The target is an NlpC/P60 domain-containing protein from Comamonadaceae.

Target sequence: MHSGKRELIVGAGWLALAGLAGCAAPLATRTDAAIPWPSSISDQQAGEAAFLALGLVGTPYRYGGNTPETGFDCSGLIGYVYQQSAGISLPRTVAQISRWGQSIDAGAVRAGDLVIFGSNGVASHAAIHAGESRFVHAPSTGGTVRLNVISERYWKTRLLDYRRA

Starting minibinder: QQAEDLALMMIARRILIKLIIKFMDDDDDDDDDDDDDDDEKEHLRAAIKRLIKEFRSFLKSLQQ

All structures and binding changes described here are computational predictions, not experimental observations.

The first variant makes three substitutions in the binder: R to N at position 13, I to L at 52 and R to L at 56. Against the starting design, it is predicted to bind far more weakly. Both arginines originally form salt bridges with target E48, and all three residues touch target F51. The variant cannot be placed reliably; losing the charge pairs is a plausible cause, though no substitution is isolated.

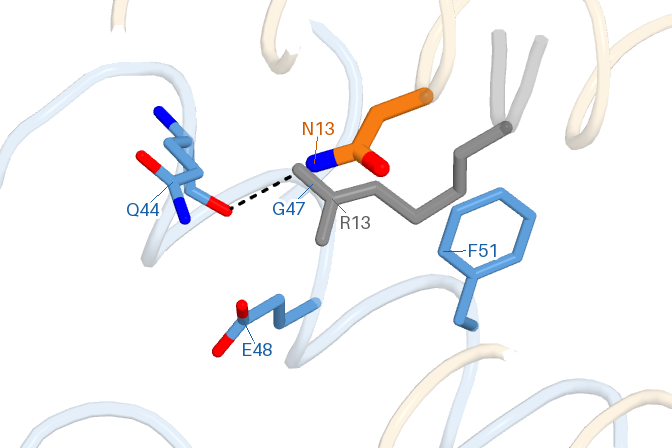
R to N at position 13, with the old side chain gray, the new one orange, and target Q44, G47, E48 and F51 blue. In every panel, a dashed line is a polar contact in that particular model; the text goes by what most predictions agree on, which may be fewer bonds.

Calculations indicate that R to A at position 13 strongly disfavors complex formation. Binder R13 pairs with target E48, hydrogen-bonds to the Q44 backbone and lies against G47 and F51. Alanine has neither the reach nor the charge for this, and no dependable binding mode emerges.

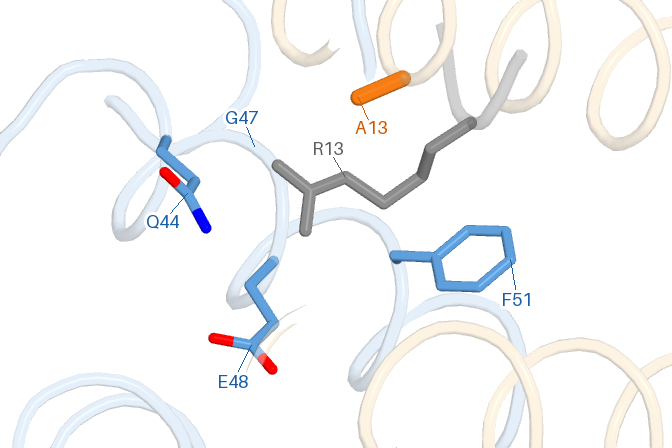
R to A at position 13, beside target Q44, G47, E48 and F51.

For the binder carrying R to K at position 13, predicted association is heavily disfavored relative to the running best. Lysine keeps the charge, yet the complex is poorly defined. The site probably needs arginine's flat guanidinium group, which can engage a carboxylate and a backbone carbonyl together.

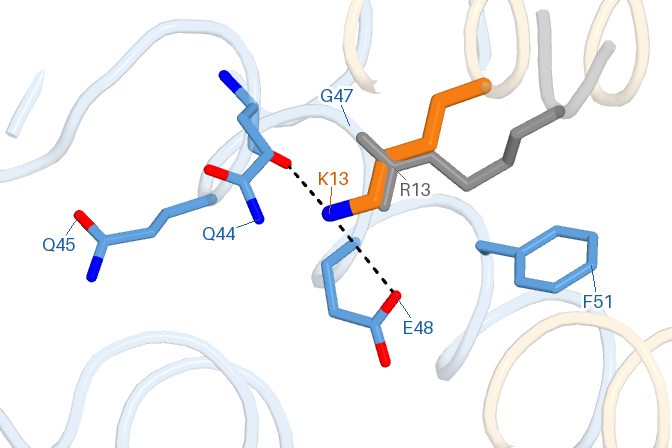
R to K at position 13, near target Q44, E48 and F51.

With I to F at position 52, modelled binding worsens sharply. The isoleucine sits against target F51 and L54, where an aromatic ring may be too bulky, although the variant's placement is too uncertain to show a clash.

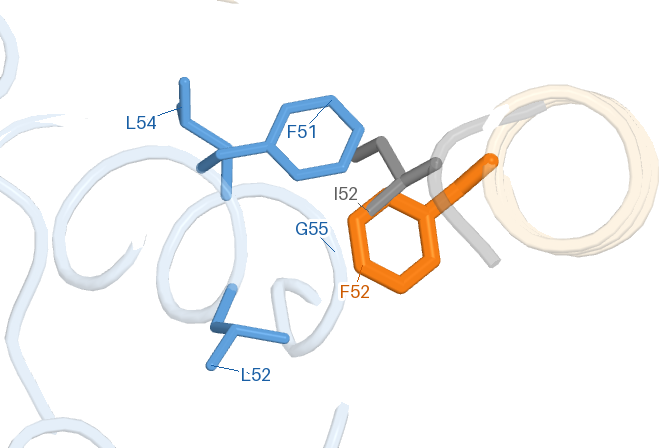
I to F at position 52, among target F51, L52, L54 and G55.

The variant with D to E at position 28 is expected to bind about as well as the running best. The binder shifts on the target, but neither acid makes a lasting contact. The starting design is retained.

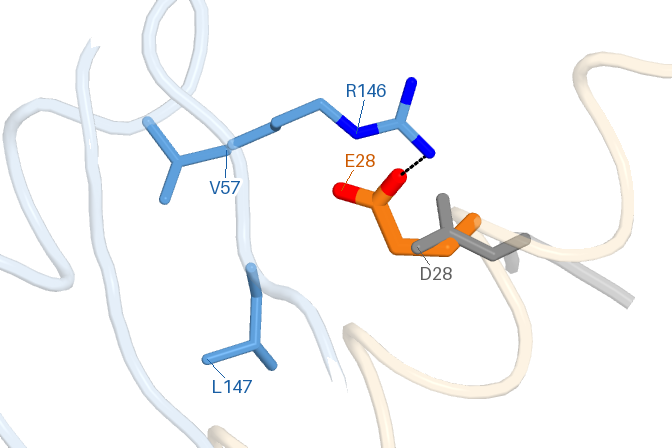
D to E at position 28, with target V57, R146 and L147.

Together, M to A at position 10, L to A at 16 and I to R at 52 are calculated to disfavor the complex greatly. Binder M10 originally meets target Q44, while binder L16 and I52 both cover target F51. No reliable arrangement is found. Trimming nonpolar side chains and bringing a charge onto a hydrophobic patch could each contribute.

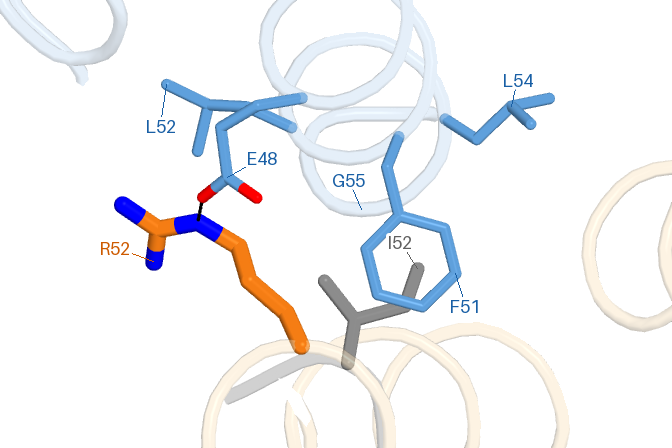
I to R at position 52, facing target E48, F51, L52, L54 and G55.

For the binder carrying M to Y at position 10, predicted association is strongly favored over the running best. Tyrosine rests against target Q44 just as methionine does, so no new partner explains the gain. Its rigid ring may offer the glutamine a broader surface. This variant becomes the running best.

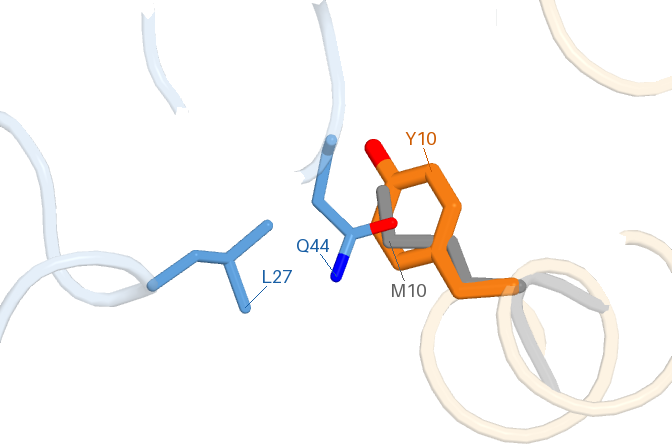
M to Y at position 10, near target L27 and Q44, with the old binder overlaid on the new pose.

When I to V at position 52 is added, computed binding improves. Valine keeps the contacts with target F51 and G55 but gives up L54, and elsewhere binder I21 leaves target E132. Given the phenylalanine result, a compact side chain seems to fit best here, perhaps letting the helix settle more comfortably. V52 joins Y10 in the running best.

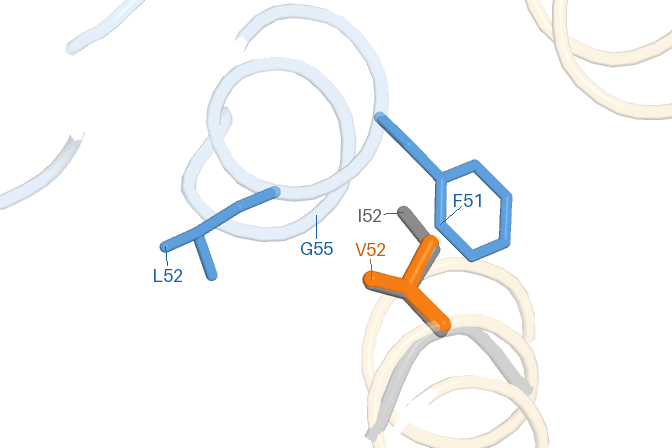
I to V at position 52, beside target F51, L52 and G55, with the old binder overlaid on the new pose.

Set against this running best, the variant with D to L at position 39 is predicted to bind about equally well. Neither residue engages the target consistently, so the added hydrophobic surface apparently has nothing to cover. The substitution is not kept.

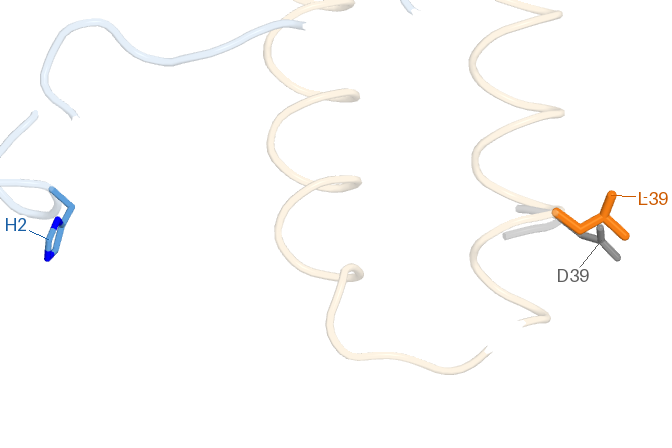
D to L at position 39, with target H2.

Calculations indicate that F to H at position 55 disfavors complex formation. Both rings touch target F51, but the smaller, more polar imidazole is probably a poorer partner for that nonpolar side chain. The binder keeps F55.

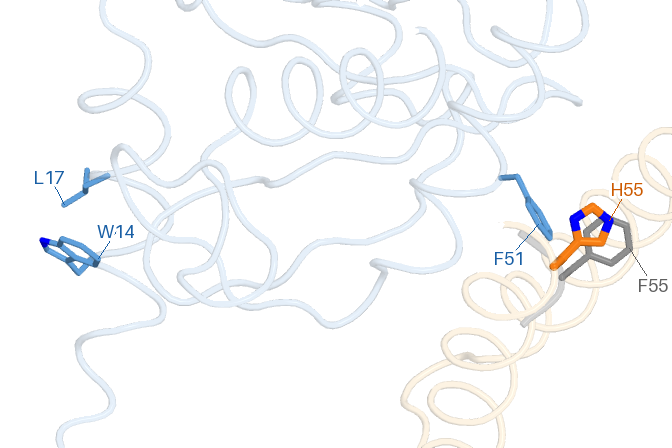
F to H at position 55, near target W14, L17 and F51.

For the binder carrying I to V at position 15, I to L at 17 and F to W at 55, modelled association is strongly disfavored. Position 15 stays out of the interface, and W55 still meets target F51. Residue 17 keeps target L54 but trades F51 for E132 and L147. The whole binder shifts: its L6 reaches target D43 and Q44, and its M9 reaches G47, while its Y10 contact and R13 hydrogen bonds to target Q44 disappear. The new contacts seem a poor exchange, though which substitution drives the movement is unresolved.

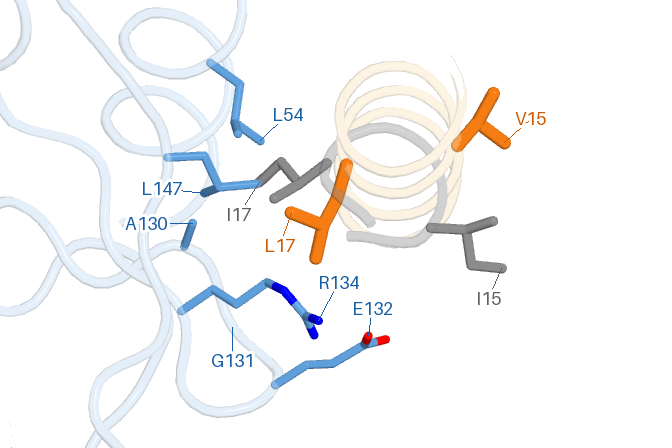
I to L at position 17 and I to V at 15, with target L54, E132, R134 and L147 and the old binder overlaid on the new pose.

With K to A at position 49, predicted binding holds about level. In the running best, this lysine only grazes target G55, and alanine does likewise, so the long charged side chain appears dispensable. The running best is unchanged.

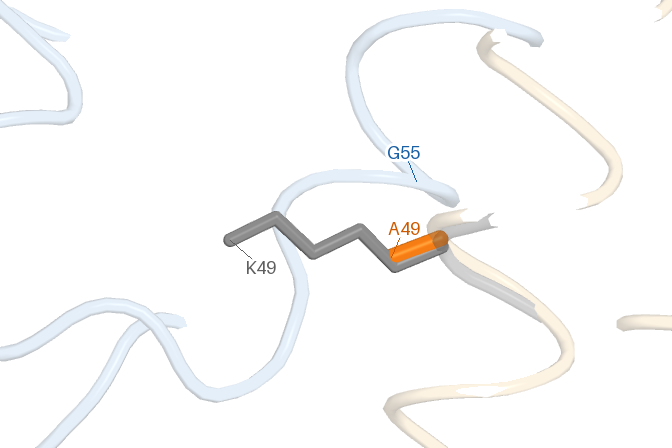
K to A at position 49, next to target G55.

The variant with F to M at position 55 is expected to bind far more weakly than the running best. Methionine still reaches target F51, and binder I21 regains target E132, so the contacts alone do not explain the loss. Taken with histidine, it suggests a need for a side chain that is both aromatic and nonpolar.

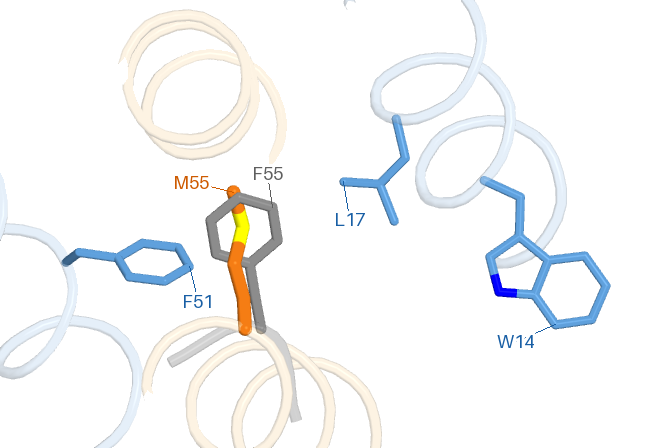
F to M at position 55, near target W14, L17 and F51.

Combining R to K at position 13, R to Q at 14 and E to S at 54 strongly disfavors the complex in the calculations. Its geometry becomes uncertain. Binder R14 and E54 have no persistent partners to lose, whereas R13 holds target E48 and hydrogen-bonds to Q44. The lysine is the likeliest cause, since it is also damaging alone.

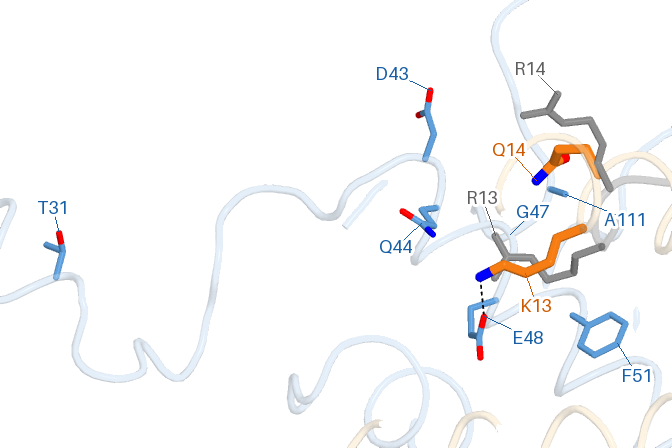
R to K at position 13 and R to Q at 14, with target D43, Q44, G47, E48 and F51.

For the binder carrying A to H at position 12, predicted association is far less favorable than for the running best. The alanine makes no stable target contact and the variant has no trustworthy placement, leaving the result unexplained. A larger residue might disturb the helix beside binder R13.

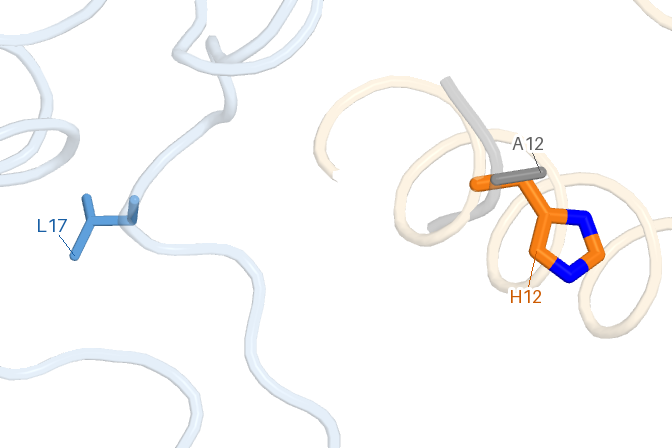
A to H at position 12, with target L17.

With M to L at position 24, D to L at 27 and R to F at 45, computed binding improves. Binder L24 retains target V57 and L147 while releasing L54, and position 27 remains without a steady partner. Where binder R45 only brushes target V57 and G58, F45 lies against them. Covering this loop with a ring may supply the gain, but the credit cannot be divided. All three substitutions enter the running best.

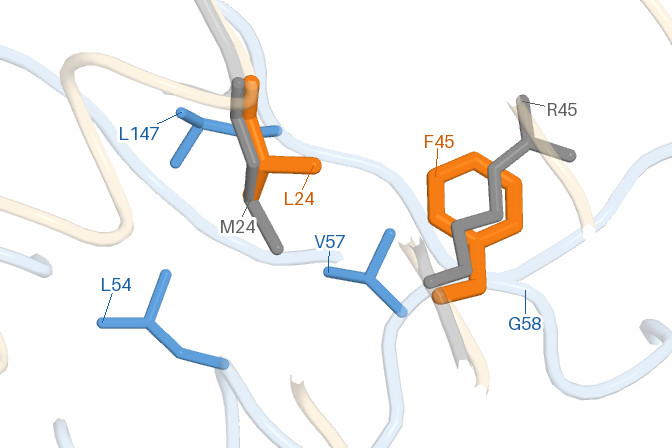
M to L at position 24 and R to F at 45, around target L54, V57, G58 and L147.

The variant with Q to K at position 2, D to R at 38 and K to A at 49 is predicted to bind about as well as the running best. Positions 2 and 38 have no regular target contact before or after, and either residue at 49 merely skims target G55. None of these substitutions is carried forward.

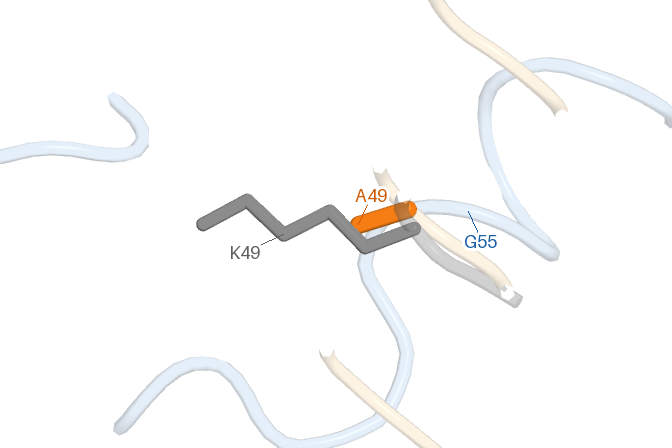
K to A at position 49, beside target G55.

The best design overall therefore carries Y10, L24, L27, F45 and V52. It is predicted to bind far better than the starting design, and its interface is modelled with confidence.

Final sequence: QQAEDLALMYIARRILIKLIIKFLDDLDDDDDDDDDDDDEKEHLFAAIKRLVKEFRSFLKSLQQ

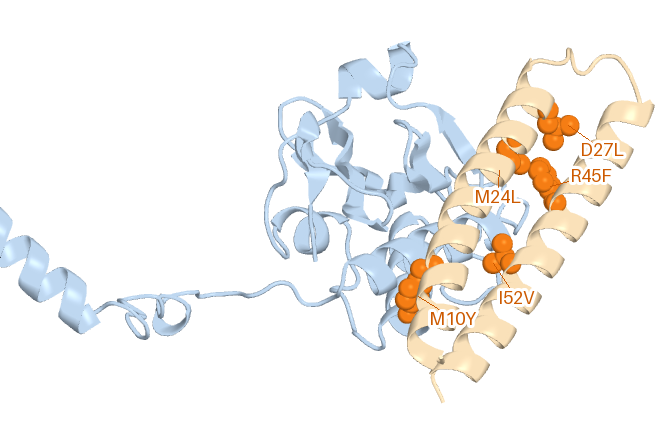
The final complex, with the target pale blue, the binder pale orange and side chains that differ from the start as orange spheres.

The predictions favor a binder that covers target F51 and L54 with closely fitted nonpolar side chains: aliphatic residues at 16, 17, 20 and 21, a compact valine at 52 and phenylalanine at 55. Around this core, binder R13 and R56 pair with target E48 and hydrogen-bond to the backbone at Q44 and Q84 respectively, while binder D25 pairs with target R134. Tyrosine is preferred to methionine at position 10, against target Q44. Binder L24 and F45, both beside target V57, are favored as a set with L27.

The predictions argue against replacing R13, even with lysine, against a bulky ring at 52, against histidine or methionine at 55, and against histidine at 12. The substitutions tried at binder positions 2, 28, 38, 39 and 49, which have little or no contact with the target, leave expected binding about where it is.